# Binding a charged, helical surface on a Lacal_2735 family protein

The target, a Lacal_2735 family protein from Nonlabens dokdonensis, presents a mostly helical site where arginines and lysines lie among leucines and a tyrosine. A binder must cover the nonpolar patches without stranding nearby charges away from water. Nothing here is measured: every structure and every outcome comes from a computed prediction.

Target sequence: MLTMQKNPDTFHTDLTQLERLEKRYCSLMKQSFEAALKDRDYSDALNDKALEIKEDIDLIRSKICSD

Starting antibody Fv: VH: EVQLQQSGPELVKPGASVKISCKASGYNINDHAMNWVKQSHGKNLEWIGLIIPDADATRYNQKFKGKATLTVDKSSRTAYMELLSLTSEDSAVYYCARSDIDESFFDVWGAGTTVTVSS VL: DIQMTQTTSSLSASLGDRVTISCRASQDISNRLHWYQQKPDGTVNLLIFYASKLHSGVPSRFSGSGSGTDYSLTISNLEQEDIATYFCQQDYSPPRTFGGGTKLEIK

Co-folded model of the target and the binder:
Amino acid sequence: MLTMQKNPDTFHTDLTQLERLEKRYCSLMKQSFEAALKDRDYSDALNDKALEIKEDIDLIRSKICSD
Amino acid sequence: EVQLQQSGPELVKPGASVKISCKASGYNINDHAMNWVKQSHGKNLEWIGLIIPDADATRYNQKFKGKATLTVDKSSRTAYMELLSLTSEDSAVYYCARSDIDESFFDVWGAGTTVTVSS
Amino acid sequence: DIQMTQTTSSLSASLGDRVTISCRASQDISNRLHWYQQKPDGTVNLLIFYASKLHSGVPSRFSGSGSGTDYSLTISNLEQEDIATYFCQQDYSPPRTFGGGTKLEIK
């Protein structure tokens, strides 16, 4: 029966983390796309990691938007 | 402060292997790539390849496939390069150098590791 | 592979001089050209990235210019600490390749 309330410090931390993850996601996707035709295994490894980061991004966005 | 700390000089025999290290500090290694560069005769620079710790992904210059193996230990924040089947042509100074994942200008360099293959 | 050519292998200049170091690519590299300084002790520093952007902490007497295949590094008001070898590098197409270097000495 505890009420989970947004702490202003937690909200700022979540936004900062979201921004960093989105930048990593973009960097991995750009490099994956660049390498797709010349180095497929390298490209696939970057894409797989980017998809993993996408899940973390979605989780943080869901947390921020609930309540 | 961002630093790359390389292991000390190596004197090795022909046919042997050597593994040199590059310890990163002052930044999150998952946000960057680690590159390796060979300098022959104090002049010629050649890009060997890179590793992206976040994705555990490697990319090699074709010239060094089969010669160099790049790995990273994330817990110790240390990148490694192993050189196989050494010859006198492998005698060089080897640098580790940091870049962004999607850009390859090298903004931080290690001090270099001299590898000498005895004749 | 993209060849990077620095035709001048060594230069001699006086303190206070303006020096220009050239780098030519074997094809258009769309300003994906970077400059490094290697001090005599082996220390390597990034000077310029994307042809003309000054890296943080680099003195403003260093500047870069050029486009397409032809690029230059300019050092104005040469100082003793500028004794070094200067390398260009492209990242337009893998593998990343370097020029042969230009050694700068102060006479």
């Amino acid at each position: 029966m505890l009420t989970m309330q947004k702490n202003p410090d937690t909200f700022h931390t979540d936004l900062t983390q979201l921004e960093r993850l989105e930048k990593r996601y973009c960097s991995l996707m750009k490099q994956s796309f660049e390498a797709a035709l010349k180095d497929r295994d390298y490209s696939d490894a970057l894409n797989d990691k980017a998809l993993e980061i996408k899940e973390d991004i979605d989780l943080i966005r869901s947390k921020i938007c609930s309540d | 402060e961002v630093q790359l700390q390389q292991s000390g000089p190596e004197l090795v025999k022909p046919g042997a292997s050597v593994k040199i290290s590059c310890k990163a500090s002052g930044y999150n290694i998952n946000d960057h790539a680690m590159n390796w560069v060979k300098q022959s005769h104090g002049k010629n620079l050649e890009w060997i390849g890179l590793i992206i710790p976040d994705a555990d992904a490697t990319r090699y210059n074709q010239k060094f496939k089969g010669k160099a193996t790049l790995t990273v230990d994330k817990s110790s924040r240390t990148a490694y390069m192993e050189l196989l089947s050494l010859t006198s042509e492998d005698s060089a100074v080897y640098y580790c150098a940091r870049s962004d994942i999607d850009e390859s200008f090298f903004d931080v360099w290690g001090a270099g590791t001299t590898v000498t293959v005895s004749s | 592979d993209i060849q990077m050519t620095q035709t001048t292998s060594s230069l001699s200049a006086s303190l206070g001089d303006r020096v220009t170091i050239s780098c030519r690519a074997s094809q258009d590299i769309s300003n994906r050209l970077h400059w490094y300084q290697q001090k005599p002790d082996g220390t390597v520093n990034l000077l310029i990235f994307y042809a003309s952007k000054l890296h943080s902490g680099v003195p403003s007497r260093f500047s870069g210019s050029g486009s397409g295949t032809d690029y230059s590094l300019t050092i104005s008001n040469l100082e003793q600490e500028d004794i070094a070898t200067y390398f260009c590098q492209q990242d337009y197409s893998p593998p990343r390749t370097f020029g042969g270097g230009t050694k700068l000495e102060i006479k």

Numbering is sequential along each chain. Heavy-chain and light-chain residues belong to the antibody, and each round is compared with the baseline, the best design so far.

## CDR-H1 and CDR-H2 at the basic patch

Round 1 changes heavy-chain Asp54 to Tyr and Arg59 to Ile. Asp54 forms salt bridges with target Arg24 and Lys49, while Arg59 pairs with target Asp39, hydrogen-bonds to Gln31 and rests against Tyr42. Predicted affinity is far lower. No reliable binding mode emerges, and either change could be responsible.

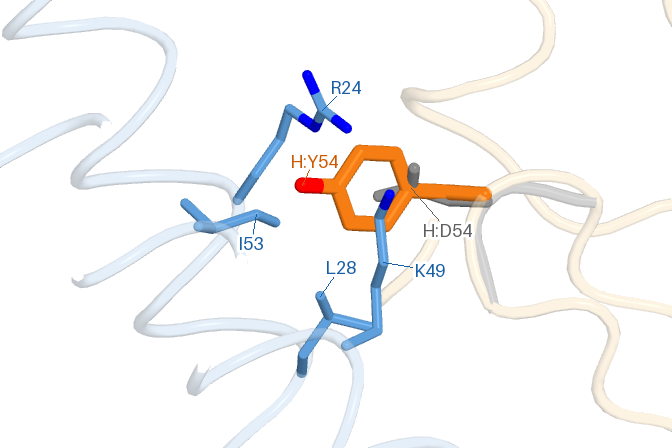
Heavy-chain Asp54 to Tyr, overlaid on the baseline pose near target Arg24 and Lys49, with the old side chain gray, the new one orange and target residues blue. Here and below, any dashes link polar atoms that lie close in one sampled model; the discussion ignores those that don't recur across predictions.

Round 2 changes heavy-chain Asp31, which lies against target Arg24 and pairs with its charge, to Gln. This is expected to hurt badly. The antibody has no dependable placement, plausibly because a neutral amide cannot replace the salt bridge.

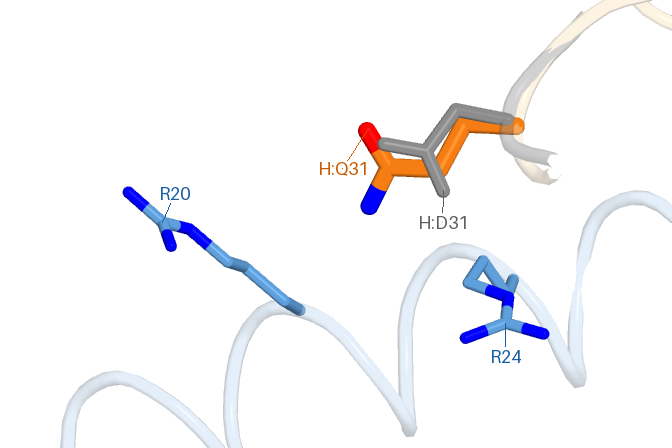
Heavy-chain Asp31 to Gln, overlaid on the baseline pose near target Arg20 and Arg24.

Round 3 changes heavy-chain Asp54, the partner of target Arg24 and Lys49, to Pro. The predicted effect is strongly negative, and the pose becomes uncertain. Besides removing the charge, proline restricts the backbone and may distort CDR-H2.

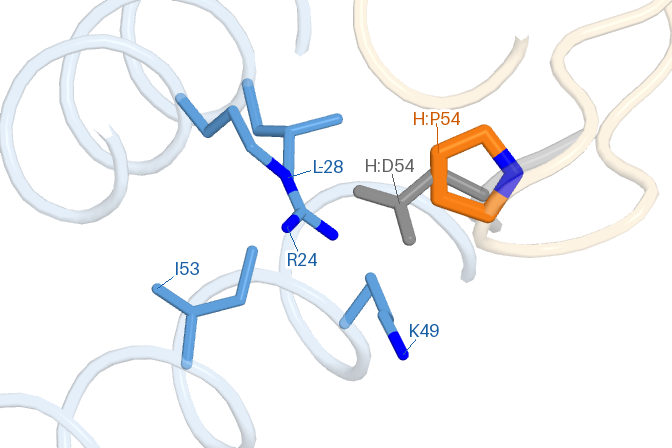
Heavy-chain Asp54 to Pro, overlaid on the baseline pose near target Arg24 and Lys49.

## The edges of the interface

Round 4 changes heavy-chain Asn28 to Asp and light-chain Ser93 to Asp. Neither original residue has a steady target contact. The pair is predicted to stabilize the complex and becomes the baseline. In a shifted pose, Asp28 forms salt bridges with target Arg20 and Arg24, and Asp93 with target Lys38. Both acids reach positive charges, a likely source of the gain, though their shares cannot be separated.

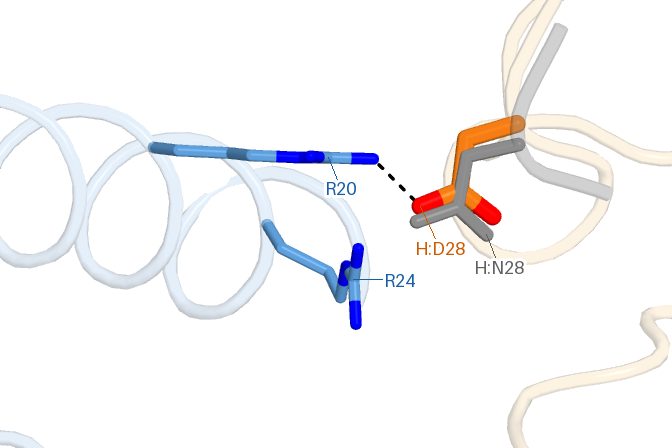
Heavy-chain Asn28 to Asp, with target Arg20 and Arg24.

Round 5 changes heavy-chain Thr58 to Leu and light-chain Arg32 to Tyr. The old residues only graze target Tyr42 and Glu34, respectively. Predicted affinity drops sharply. No trustworthy pose remains, and such faint contacts do not explain why.

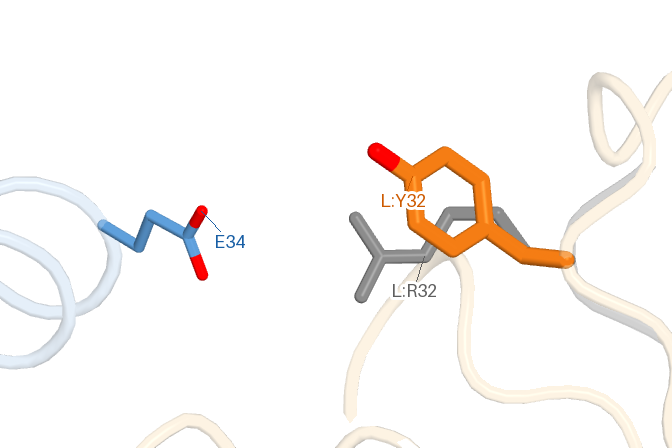
Light-chain Arg32 to Tyr, overlaid on the baseline pose near target Glu34.

## CDR-H2 and its neighboring loops

Round 6 changes heavy-chain Ala55 to Leu and Asp102 to Asn. Ala55 nestles against target Leu46 and Lys49, and Asp102 against target Ser27 and Lys30. Together they are predicted to destabilize the complex severely, leaving its geometry unresolved. Crowding at 55 and lost charge near target Lys30 are both possible causes.

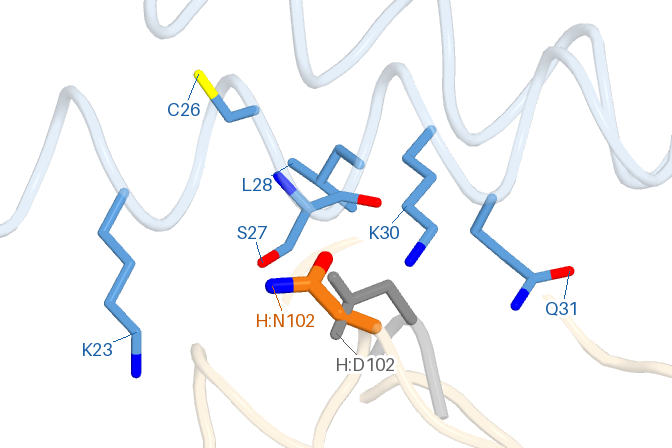
Heavy-chain Asp102 to Asn, overlaid on the baseline pose near target Ser27, Lys30 and Gln31.

Round 7 changes heavy-chain Asp28 to Gly and Asp54 to Pro. Asp28 pairs with target Arg20 and Arg24, and Asp54 with target Arg24 and Lys49. The predicted effect is large and negative, with no credible pose. Proline did as much alone, so this says little about glycine.

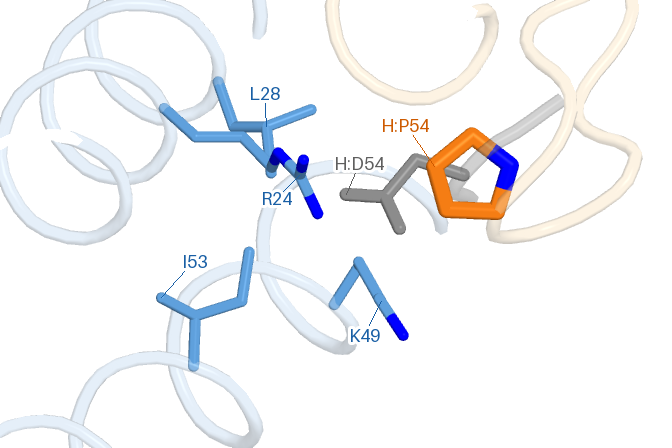
Heavy-chain Asp54 to Pro, overlaid on the baseline pose near target Arg24, Leu28 and Lys49.

Round 8 changes only heavy-chain Ala55, beside target Leu46 and Lys49, to Val. This is expected to hurt. Valine additionally reaches target Leu28 and Ala45, but heavy-chain Ile52 loses target Leu46, and the heavy-chain Ile101 backbone loses a hydrogen bond to target Gln31. The extra bulk probably displaces its neighbors, so touching more residues need not mean a better fit.

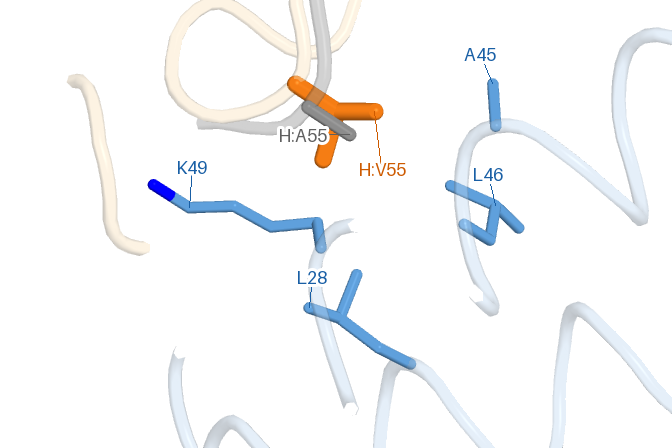
Heavy-chain Ala55 to Val, with target Leu28, Ala45, Leu46 and Lys49.

Round 9 changes heavy-chain Arg59, which pairs with target Asp39 and lies along Tyr42, to Asn. Predicted affinity is lower. Asparagine still touches target Tyr42 but offers Asp39 only a hydrogen bond, and heavy-chain Ile52 and Asp102 slip off target Leu46 and Lys30. Arginine's charge and reach both appear useful.

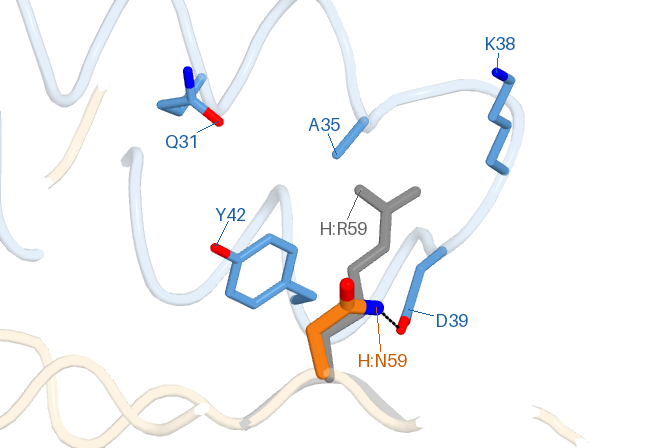
Heavy-chain Arg59 to Asn, with target Asp39 and Tyr42.

## CDR-H3 and the surrounding contacts

Round 10 changes heavy-chain Ile101 to Leu. The isoleucine touches target Ser27 and Leu28, and its backbone hydrogen-bonds to target Gln31. The predicted effect is positive, and leucine joins the baseline. It lies against target Arg24 and Leu28, while heavy-chain Asp102 gains hydrogen bonds to target Ser27 and Gln31, and heavy-chain Glu103 meets target Gln31. Some contacts lapse, including the heavy-chain Asp28 salt bridge to target Arg24. Moving the branch away from the backbone may let the loop settle better.

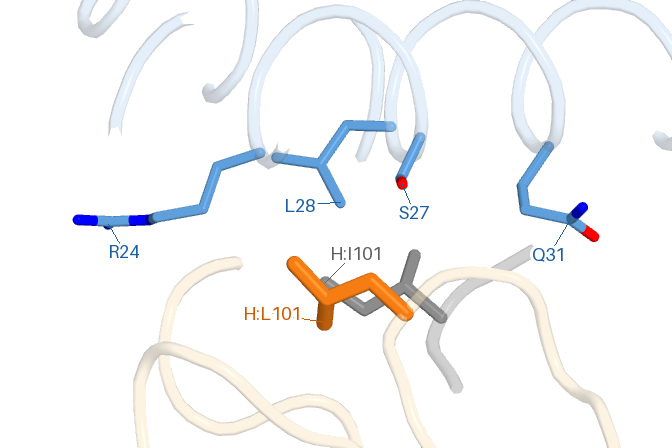
Heavy-chain Ile101 to Leu, with target Arg24, Ser27, Leu28 and Gln31.

Round 11 changes heavy-chain Asp31 to Gly and Thr58 to Tyr. Asp31 now pairs with target Arg20 and Arg24, while Thr58 skims target Tyr42. The combination is predicted to destabilize the complex. Glycine holds no steady contact, tyrosine only brushes target Asp39 and Tyr42, and CDR-H3 loses contacts with target Arg24 and Gln31. Losing the acid is a likely cause, consistent with round 2, though tyrosine may contribute.

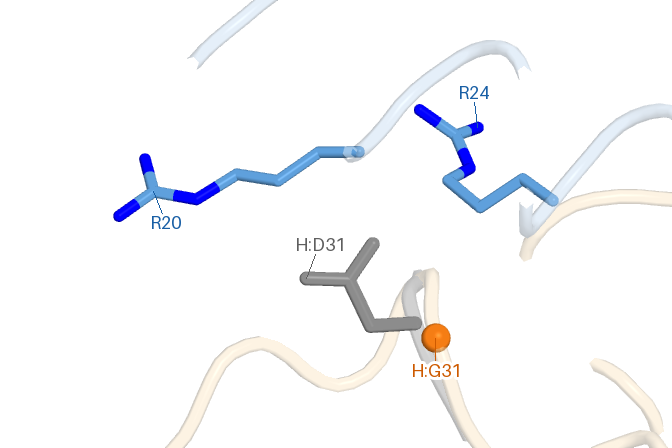
Heavy-chain Asp31 to Gly, with target Arg20 and Arg24.

Round 12 changes heavy-chain Arg59 to Ser and Leu101 to Val. Arg59 engages target Asp39 and Tyr42, and Leu101 touches target Arg24 and Leu28. Predicted affinity is much lower. Serine keeps target Tyr42 but trades the salt bridge for a hydrogen bond. Valine touches target Ser27 and bonds to Gln31 through its backbone, missing Arg24 and Leu28. Both replacements may be too short.

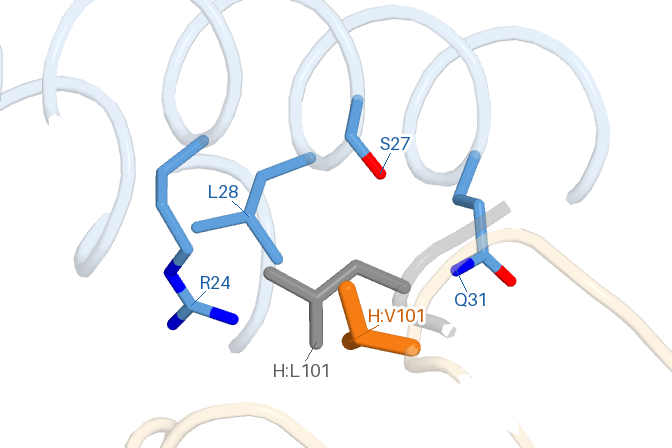
Heavy-chain Leu101 to Val, with target Arg24, Ser27, Leu28 and Gln31.

Round 13 changes heavy-chain Ile52, which touches target Tyr42, to Val, and heavy-chain Leu101, against target Arg24 and Leu28, to Phe. The pair is expected to hurt. Valine retains its contact, while phenylalanine meets target Ser27 and Leu28 but loses Arg24. Heavy-chain Asp31 also loses its salt bridge to that arginine, and CDR-H3 loses contacts with target Gln31. The ring may fit poorly, but its effect is not isolated.

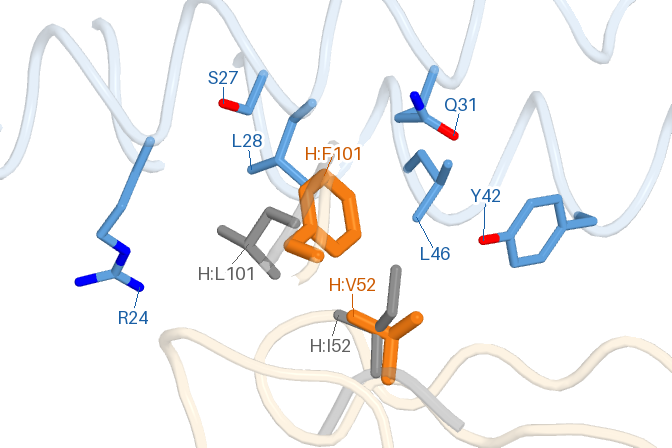
Heavy-chain Leu101 to Phe and Ile52 to Val, with target Arg24, Ser27, Leu28 and Tyr42.

## Between target Arg24 and Lys49

Round 14 changes heavy-chain Asp54 to Asn and Leu101 to Phe. Asp54 bridges target Arg24 and Lys49, and Leu101 contacts target Arg24 and Leu28. The predicted effect is strongly negative, with no well-defined pose. Phe101 allowed a pose in round 13, which casts suspicion on Asn54. It may give up the salt bridges while offering little in return.

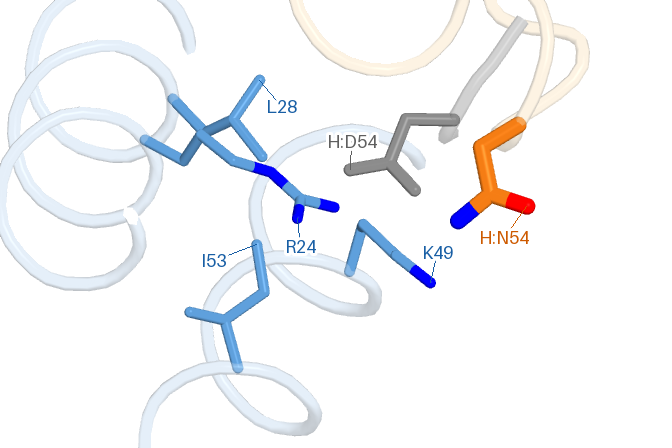
Heavy-chain Asp54 to Asn, overlaid on the baseline pose near target Arg24 and Lys49.

Round 15 changes heavy-chain Asp54 to Leu and light-chain Arg96 to Lys. Asp54 pairs with target Arg24 and Lys49, whereas Arg96 has no lasting target contact. Predicted affinity is higher, and both changes are kept. Leucine fits against target Arg24, Leu28, Lys49 and Ile53, while light-chain Lys96 makes no steady contact. Heavy-chain Ile52 regains target Leu46, and heavy-chain Asp28 and light-chain Asp93 regain their salt bridges to target Arg24 and Lys38, although heavy-chain Asp31 loses target Arg20. Arginine and lysine have long nonpolar stems, so burying leucine here plausibly repays the lost charge. An indirect effect of Lys96 remains possible.

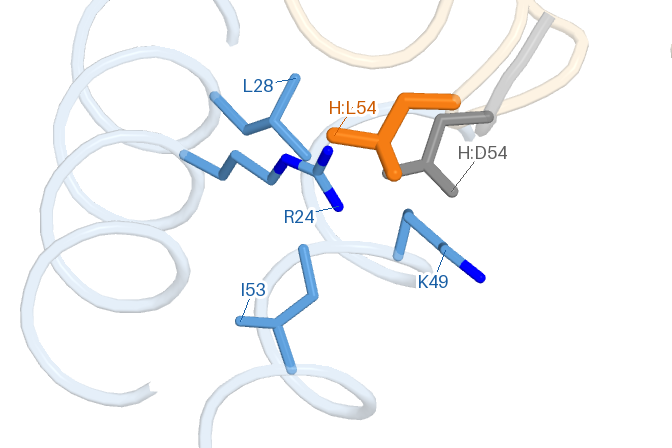
Heavy-chain Asp54 to Leu, with target Arg24, Leu28, Lys49 and Ile53.

## What the target wants

The round 15 design is the best overall, with a confidently modelled interface and far higher predicted affinity than the start. It carries heavy-chain Asp28, Leu54 and Leu101, and light-chain Asp93 and Lys96.

Final design: VH: EVQLQQSGPELVKPGASVKISCKASGYDINDHAMNWVKQSHGKNLEWIGLIIPLADATRYNQKFKGKATLTVDKSSRTAYMELLSLTSEDSAVYYCARSDLDESFFDVWGAGTTVTVSS VL: DIQMTQTTSSLSASLGDRVTISCRASQDISNRLHWYQQKPDGTVNLLIFYASKLHSGVPSRFSGSGSGTDYSLTISNLEQEDIATYFCQQDYDPPKTFGGGTKLEIK

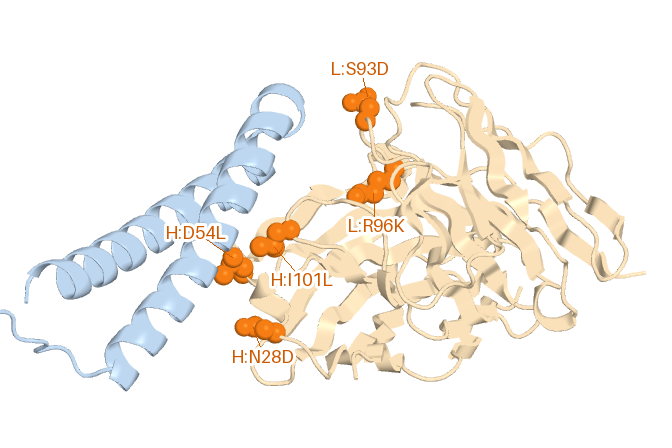
The final complex, with the target pale blue, the binder pale orange and side chains that differ from the start as orange spheres.

The predictions favor a nonpolar center bordered by complementary charges. Leucines at heavy-chain 54 and 101 cover the region around target Arg24, with Leu54 reaching target Leu28 and Ile53. Heavy-chain Leu50, Ile52 and Ala57 meet target Tyr42, and heavy-chain 55 appears to need a small side chain.

Around this center, the predictions favor acids at heavy-chain 28 and 31 for target Arg24 and at light-chain 93 for target Lys38, plus arginine at heavy-chain 59 for target Asp39. Heavy-chain Asp102 and Glu103 add hydrogen bonds to target Ser27, Gln31 and Tyr42.

On the heavy chain, the predictions argue against neutralizing 31, shortening 59, enlarging 55 or placing proline at 54. Tyrosine or asparagine at 54 and valine or phenylalanine at 101 also look unpromising, though each was tried only alongside another change.